# A nanobody against a HesB-like protein, round by round

A tryptophan, with its broad indole ring, sits on a helix of our target, a HesB-like protein from Bacilli. Nearby lie charged side chains and strands rich in hydrophobic residues. Our binder was a nanobody.

The target: MKFSVTSEAAQWFIKELDLKPGGAVKIFTKIYGGIPTVYPSFFLGIAPGNKDDESTAKTVVDDITFYIESGNEWIVDNHDLTVEYNGQDVDYRFSD

The starting nanobody: QVQLQESGGGLVQAGGSLRLSCAASGRTSDIYTSGWFRQAPGKEREFVAAIYKRSGITKYVDSVKGRFTISRDNSKNTVYLEMNSLKPEDTAVYYCGAAESLMSPWTSEEAYDYWGQGTQVTVSS

Predicted complex (target, then binder):
Amino acid sequence: MKFSVTSEAAQWFIKELDLKPGGAVKIFTKIYGGIPTVYPSFFLGIAPGNKDDESTAKTVVDDITFYIESGNEWIVDNHDLTVEYNGQDVDYRFSD
Amino acid sequence: QVQLQESGGGLVQAGGSLRLSCAASGRTSDIYTSGWFRQAPGKEREFVAAIYKRSGITKYVDSVKGRFTISRDNSKNTVYLEMNSLKPEDTAVYYCGAAESLMSPWTSEEAYDYWGQGTQVTVSS
Repeated sequence: MKFSVTSEAAQWFIKELDLKPGGAVKIFTKIYGGIPTVYPSFFLGIAPGNKDDESTAKTVVDDITFYIESGNEWIVDNHDLTVEYNGQDVDYRFSD
Repeated sequence: QVQLQESGGGLVQAGGSLRLSCAASGRTSDIYTSGWFRQAPGKEREFVAAIYKRSGITKYVDSVKGRFTISRDNSKNTVYLEMNSLKPEDTAVYYCGAAESLMSPWTSEEAYDYWGQGTQVTVSS
């Protein structure tokens, strides 16, 4: 089980969310709207976060903390999630 | 919550122009993506244009590139769709959408959390 963010994706988030060093990006789940997942009825949402929030799925890239909101880490229990730059914005790739 | 109100629709001759506005009110600080969709009679709602709040990155469906421009007023919580060189096939109800998250793909209506009630654009020949 792993959650990863490429440096290119992190740089995109820094620009798009106007993040400062030590900033954070929170991934959370939604029951409608948002980014599709491998789980029916669950989608991802993305917003500025707080680096001090607890999470078992947390990584630091380019001095930005990326994490899955507490209570939602189950989305990576049986699948890896990779956040990567696609040349314009980012993709959220689930893999086994 | 966020409320969206479209305005600026109407009847225009082919080749003409219209400017649509989408005014947002409520907790707008949490809106990171805005977009325009349209629905012609008997068709599915289709993506027209989107804009990211901070970077200003825009995306368009191919059929409107070069003719339509999405923009955002930094101070007014208002998104615009400037429509030029209008064609009869642009006739539709235009909907403004807003999302509390960054979106990919921008083209999916399921990605948007709030919607306006729509404004009719009719392009006559």

The structures and binding outcomes I will describe are all predictions, with no experimental measurement behind them. Numbering runs sequentially along each chain, without an antibody scheme. Substitutions were always in the binder, made on the best design so far, which I will call the template. Only an improvement replaced it.

## 1. Tyr32Lys/Thr58Ala

We begin with Tyr32Lys in CDR1 and Thr58Ala in CDR2. The starting nanobody had no reliable pose, so neither old residue had known contacts. The predicted outcome was a loss. The variant also lacked a dependable pose, leaving the cause open.

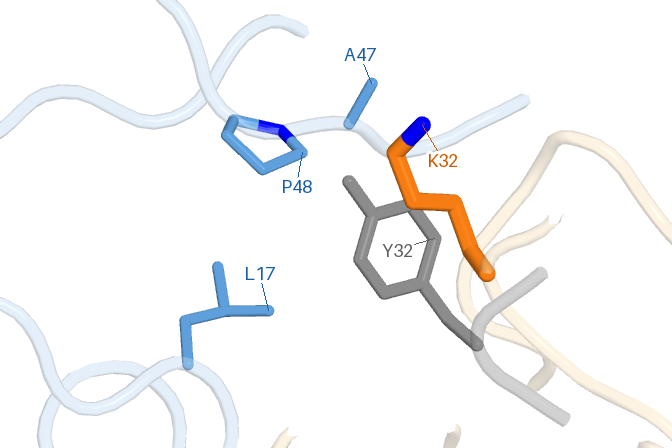
Tyr32Lys near target Leu17, Ala47 and Pro48, with the old side chain gray, the new one orange and target residues blue. In every panel, a dashed line is a polar contact in that particular model; the discussion ignores those that don't recur across predictions.

## 2. Ala111Asn

Ala111Asn changed a CDR3 residue with no established contacts. The computed verdict was neutral for binding. Adding a polar amide left the nanobody's placement uncertain.

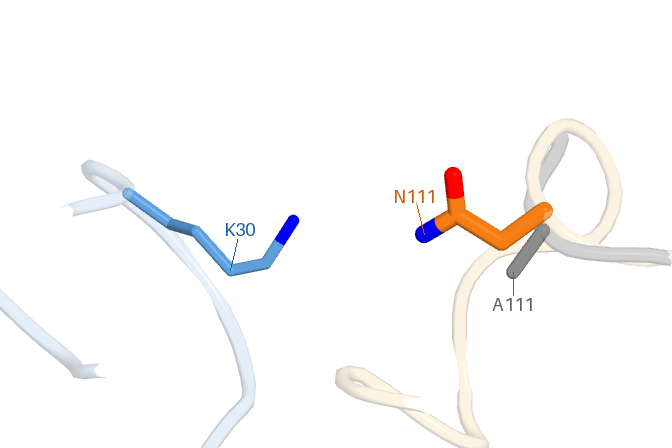
Ala111Asn near target Lys30, with the old binder laid onto the new pose.

## 3. Arg54His

Arg54His shortened a CDR2 side chain whose partners were still unknown. Predicted binding resembled the template's. With neither design convincingly docked, this said little about the position.

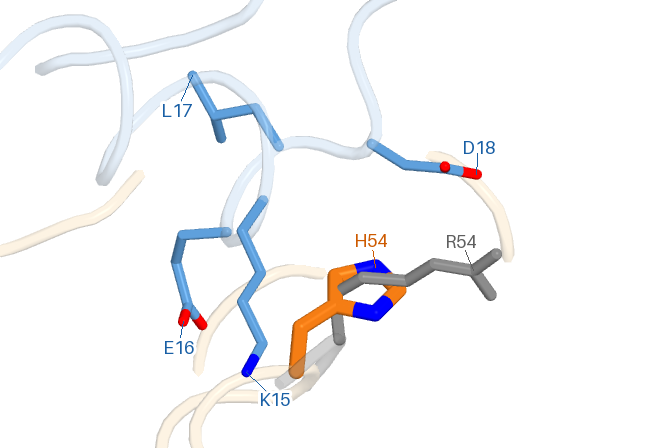
Arg54His near target Lys15, Glu16, Leu17 and Asp18.

## 4. Ser101Ala

Ser101Ala removed a hydroxyl from CDR3, again with no contacts to go on. Binding was assessed as far stronger in the model, and this variant became the template. A well-defined pose appeared, with Ala101 against target Phe28 and Gly45. A methyl probably suited that nonpolar patch better than a hydroxyl, which is costly to bury unpaired.

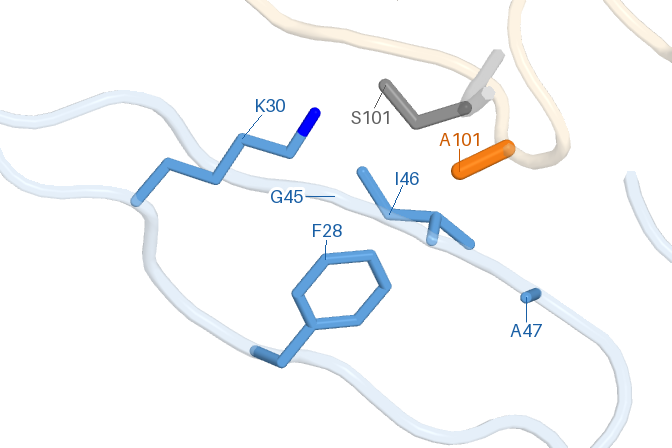
Ser101Ala near target Phe28, Lys30, Gly45, Ile46 and Ala47.

## 5. Arg54Phe/Ser55His

Next came Arg54Phe/Ser55His in CDR2. Both old residues hydrogen-bonded to target Glu16; Arg54 also lay against Glu16 and Asp18, forming a salt bridge with the latter. Bearing these substitutions, the nanobody was predicted to bind much less strongly. Its pose became uncertain, perhaps because the polar network was disrupted, though either change could have been responsible.

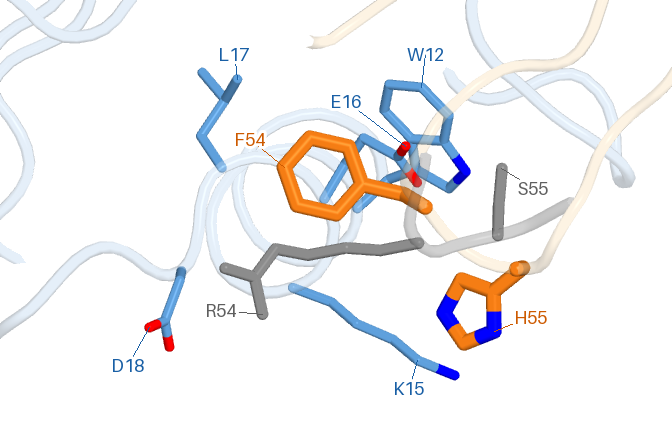
Arg54Phe/Ser55His laid onto the earlier pose, near target Trp12, Glu16 and Asp18.

## 6. Thr58Ala/Asp113Asn

Thr58Ala was paired with Asp113Asn in CDR3. Thr58 had no lasting target contact, while Asp113 formed a salt bridge with target Lys30. Together they likely made a tighter binder, which became the template, retaining Ala101. Neither new residue steadily touched the target, and binder Ile57 and Met103 lost contact with target Gln88 and Lys30, respectively. The contacts did not explain the gain.

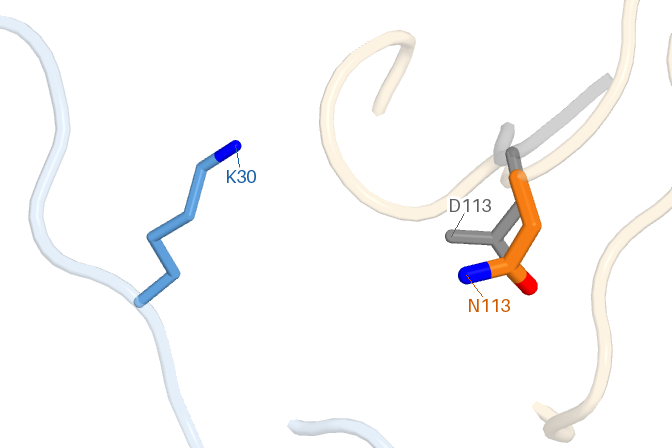
Asp113Asn beside target Lys30.

## 7. Met103Glu

Met103Glu put a charge into CDR3, where methionine only grazed target Leu44 and Ile46. The predicted result was a large loss, with no reliable pose remaining. A carboxylate may have been poorly accommodated beside those hydrophobic residues.

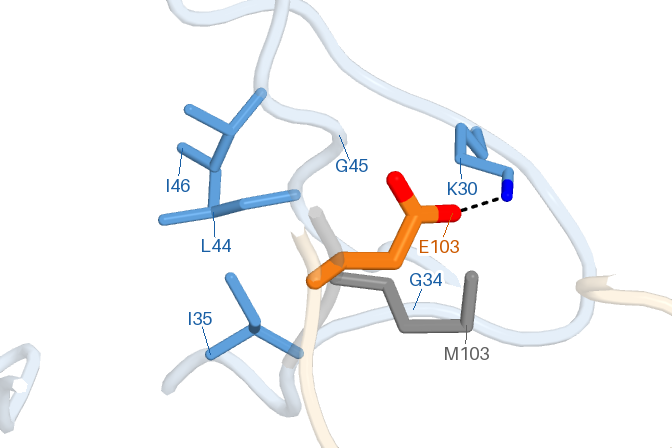
Met103Glu near target Lys30, Leu44, Gly45 and Ile46.

## 8. Ile57Pro/Ala101Arg

Ile57Pro/Ala101Arg replaced the CDR2 isoleucine resting on target Trp12 and the alanine against target Phe28 and Gly45. The computed verdict was strongly destabilizing for binding, and the pose was no longer defined. Proline could have distorted CDR2, or arginine could have crowded the alanine's patch.

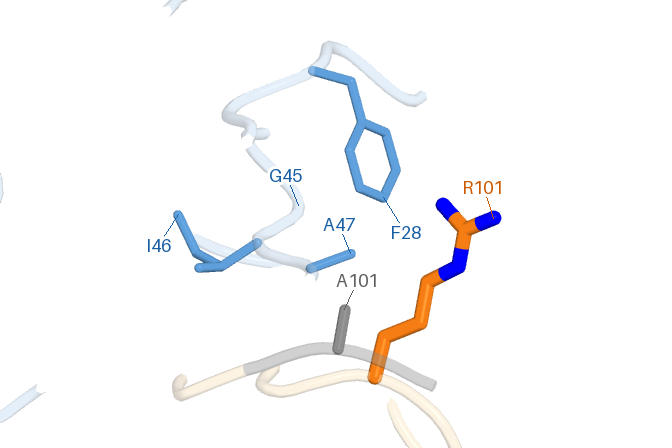
Ala101Arg near target Phe28, Gly45, Ile46 and Ala47.

## 9. Ser104Gly/Trp106Met

Ser104Gly/Trp106Met altered CDR3. Ser104 shared a backbone hydrogen bond with target Leu44 and touched target Tyr92; Trp106 hydrogen-bonded to target Asp89. Predicted binding trailed the template's by far, without a trustworthy pose. Glycine adds flexibility and methionine lacks the indole's hydrogen-bond donor, so either might have mattered.

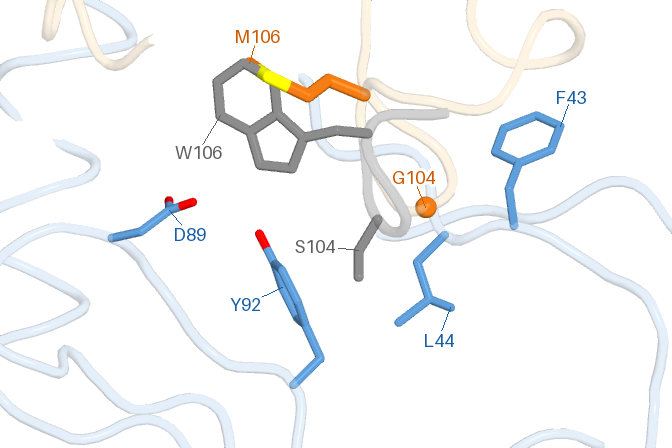
Ser104Gly/Trp106Met laid onto the earlier pose, near target Phe43, Leu44, Asp89 and Tyr92.

## 10. Arg54Ile

Arg54Ile replaced the arginine that hydrogen-bonded through its backbone to target Glu16 and paired with target Asp18. Modelled binding came out much weaker. The nanobody shifted: Ile54 met target Pro48, while binder Ser104 lost target Leu44 and Tyr92, and binder Ser108 lost target Phe43. Branching close to the backbone may have upset CDR2's fit.

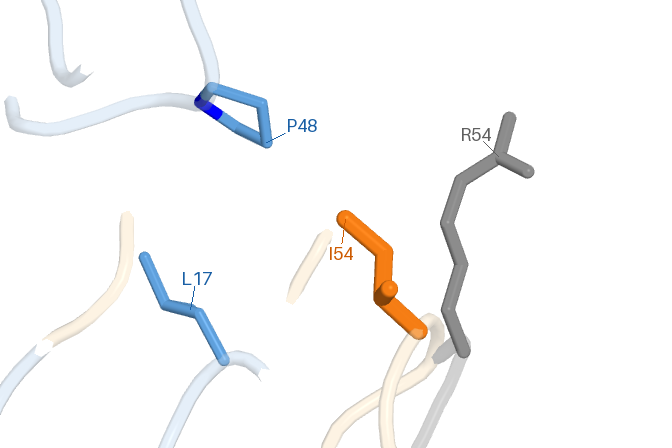
Arg54Ile near target Leu17 and Pro48, with the old binder laid onto the new pose.

## 11. Ser104Leu

Ser104Leu enlarged the residue bonded to target Leu44's backbone and touching target Tyr92. With it, the nanobody was expected to bind far less strongly. Leucine kept both interactions, but binder Glu110 lost contact with target Phe43. Bulk may have nudged the loop, though the contacts hardly explained so large a drop.

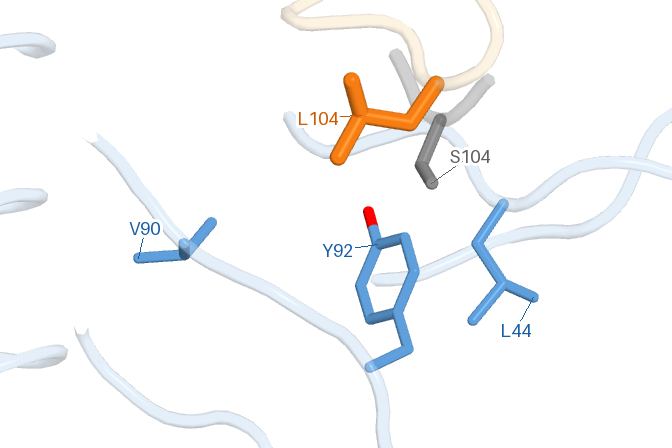
Ser104Leu near target Leu44, Val90 and Tyr92.

## 12. Ser55Gly

Ser55Gly trimmed a serine whose backbone and hydroxyl both hydrogen-bonded to target Glu16. This likely made a much looser binder, and no dependable pose emerged. The hydroxyl probably helped hold Glu16, and glycine may also have relaxed the loop.

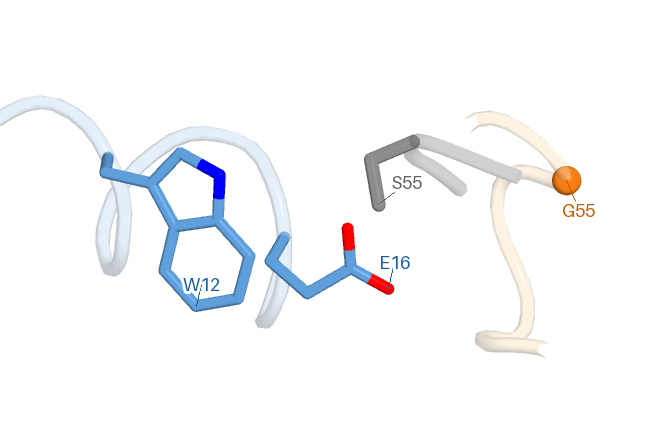
Ser55Gly laid onto the earlier pose, near target Trp12 and Glu16.

## 13. Tyr52Trp/Glu110Gln

Consider Tyr52Trp/Glu110Gln. In CDR2, Tyr52 lay against target Trp12 and Glu16; in CDR3, Glu110 lay against the target's Tyr32 and Phe43. The predicted outcome was a heavy loss, leaving the docking unresolved. The larger ring or the missing charge could have been the cause.

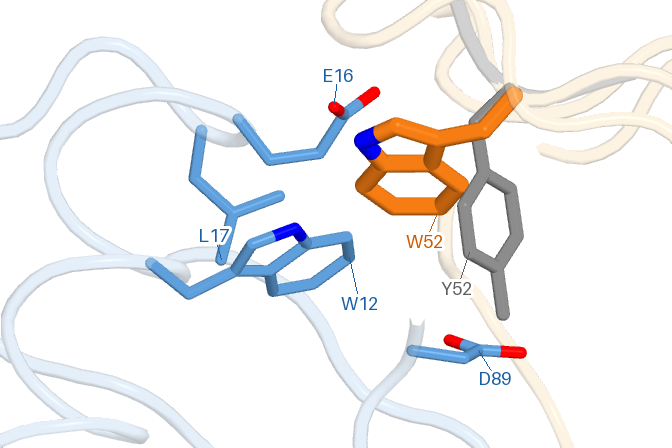
Tyr52Trp laid onto the earlier pose, near target Trp12, Glu16, Leu17 and Asp89.

## 14. Leu102Phe

Leu102Phe changed a CDR3 leucine nestled among target Trp12, Phe13, Glu16, Leu17 and Ile46, with a backbone hydrogen bond to Ile46. The model judged it strongly destabilizing for binding and gave no reliable pose. A rigid ring was probably too bulky for this pocket.

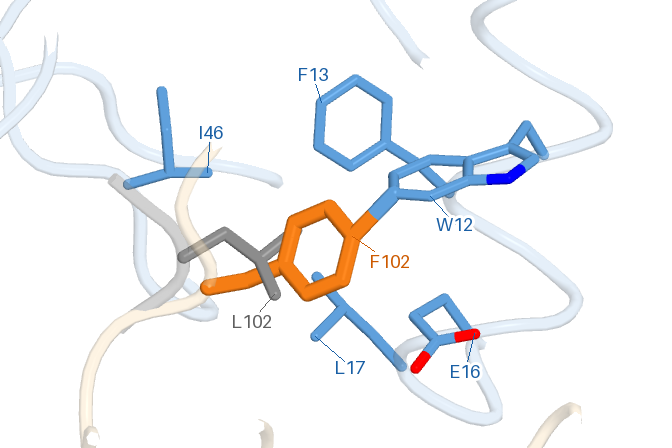
Leu102Phe among target Trp12, Phe13, Glu16, Leu17 and Ile46.

## 15. Ala58Thr

Ala58Thr restored the original threonine where alanine made no steady target contact. Predicted binding fell far behind the template's. Threonine made no steady contact either, but binder Ile57 traded target Trp12 for Gln88, and binder Lys53 lost its backbone hydrogen bond to target Glu16. This isolated a benefit of Ala58 in round 6's pair, probably through the positioning of CDR2.

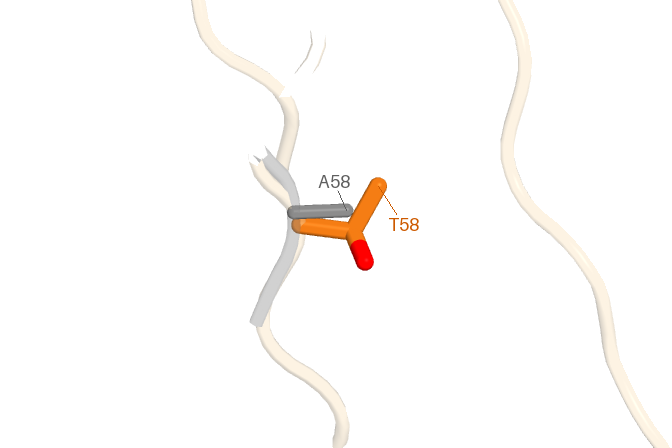
Ala58Thr, with no target residue close enough to be drawn.

## 16. Arg54Tyr

Arg54Tyr put a phenol in place of the arginine that engaged target Glu16 and Asp18. Computed binding was about on par with the template's. Tyrosine gave up Asp18 but kept the packing and backbone hydrogen bond with Glu16. Set beside isoleucine, this suggested that holding Glu16 mattered more than the salt bridge.

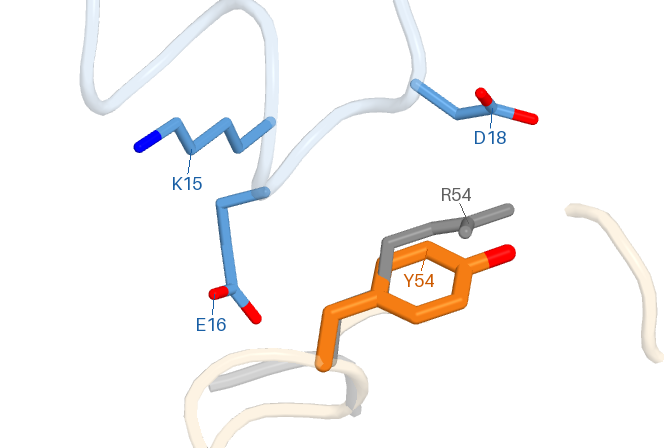
Arg54Tyr near target Lys15, Glu16 and Asp18.

## 17. Tyr52Lys/Glu110Asn

Tyr52Lys/Glu110Asn revisited the tyrosine on target Trp12 and Glu16 and the glutamate on the target's Tyr32 and Phe43. So substituted, the nanobody was predicted to bind much less strongly, and its placement became uncertain. Packing may have suffered at either site; as in round 13, we cannot separate them.

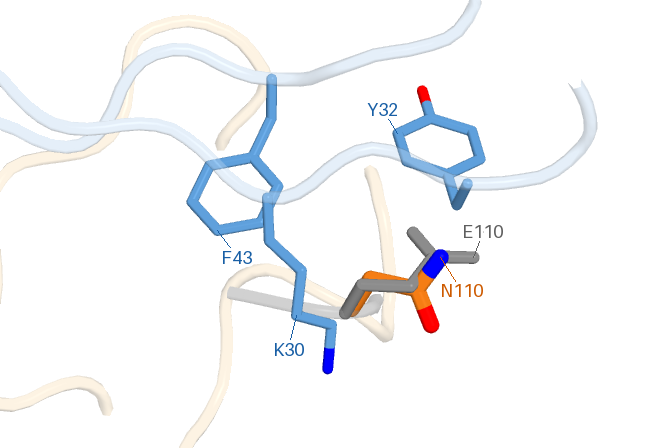
Glu110Asn laid onto the earlier pose, near target Lys30, Tyr32 and Phe43.

## 18. Leu102Val

Leu102Val shortened the side chain in the pocket between the target's helix and Ile46. It likely made a far looser binder, with no convincing pose. Valine probably underfilled the space that phenylalanine seemed to overfill, pointing to shape as well as hydrophobicity.

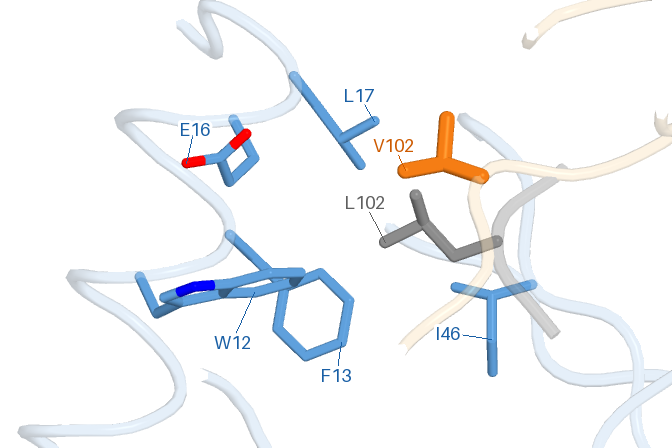
Leu102Val among target Trp12, Phe13, Glu16, Leu17 and Ile46.

## 19. Pro105Ser

Pro105Ser replaced a CDR3 proline resting on target Phe43. The predicted outcome was a wash. Serine still touched Phe43, and binder Ser104 gained packing and another hydrogen bond with target Leu44. These may have offset the loss of proline's rigidity.

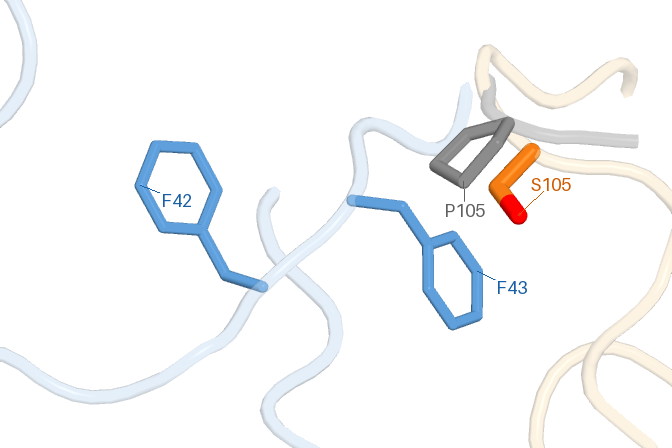
Pro105Ser near target Phe42 and Phe43.

## What this target wants

The best design was round 6's, carrying Thr58Ala/Ser101Ala/Asp113Asn. It had a confidently modelled interface and was predicted to bind far better than the start.

Its sequence: QVQLQESGGGLVQAGGSLRLSCAASGRTSDIYTSGWFRQAPGKEREFVAAIYKRSGIAKYVDSVKGRFTISRDNSKNTVYLEMNSLKPEDTAVYYCGAAEALMSPWTSEEAYNYWGQGTQVTVSS

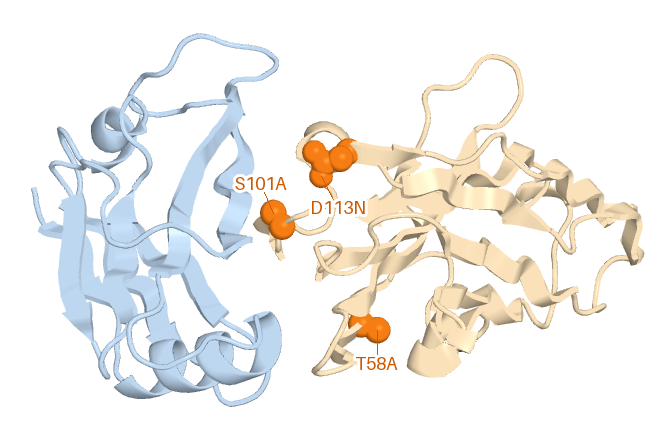
The whole complex, with the target pale blue, the binder pale orange and side chains that differ from the start as orange spheres.

In the binder's CDR3, the predictions favored a small nonpolar residue at 101, against target Phe28 and Gly45, and leucine at 102, filling the pocket beside target Trp12. Backbone bonds from binder Leu102 and Ser104 held target Ile46 and Leu44. Binder Trp106 bonded to target Asp89, while binder Pro105, Ser108, Glu110 and Ala111 covered target Phe43.

In CDR2, they favored a backbone wrapped around target Glu16, with serine at 55, arginine or tyrosine at 54, and alanine at 58 behind the contacts. Binder Tyr52 and Ile57 covered target Trp12, although neither was tested alone.

They disfavored resizing the binder's Leu102, glutamate at 103, leucine at 104, isoleucine at 54, glycine at 55 and threonine at 58. Close fit and backbone hydrogen bonds appeared to count for more than either salt bridge.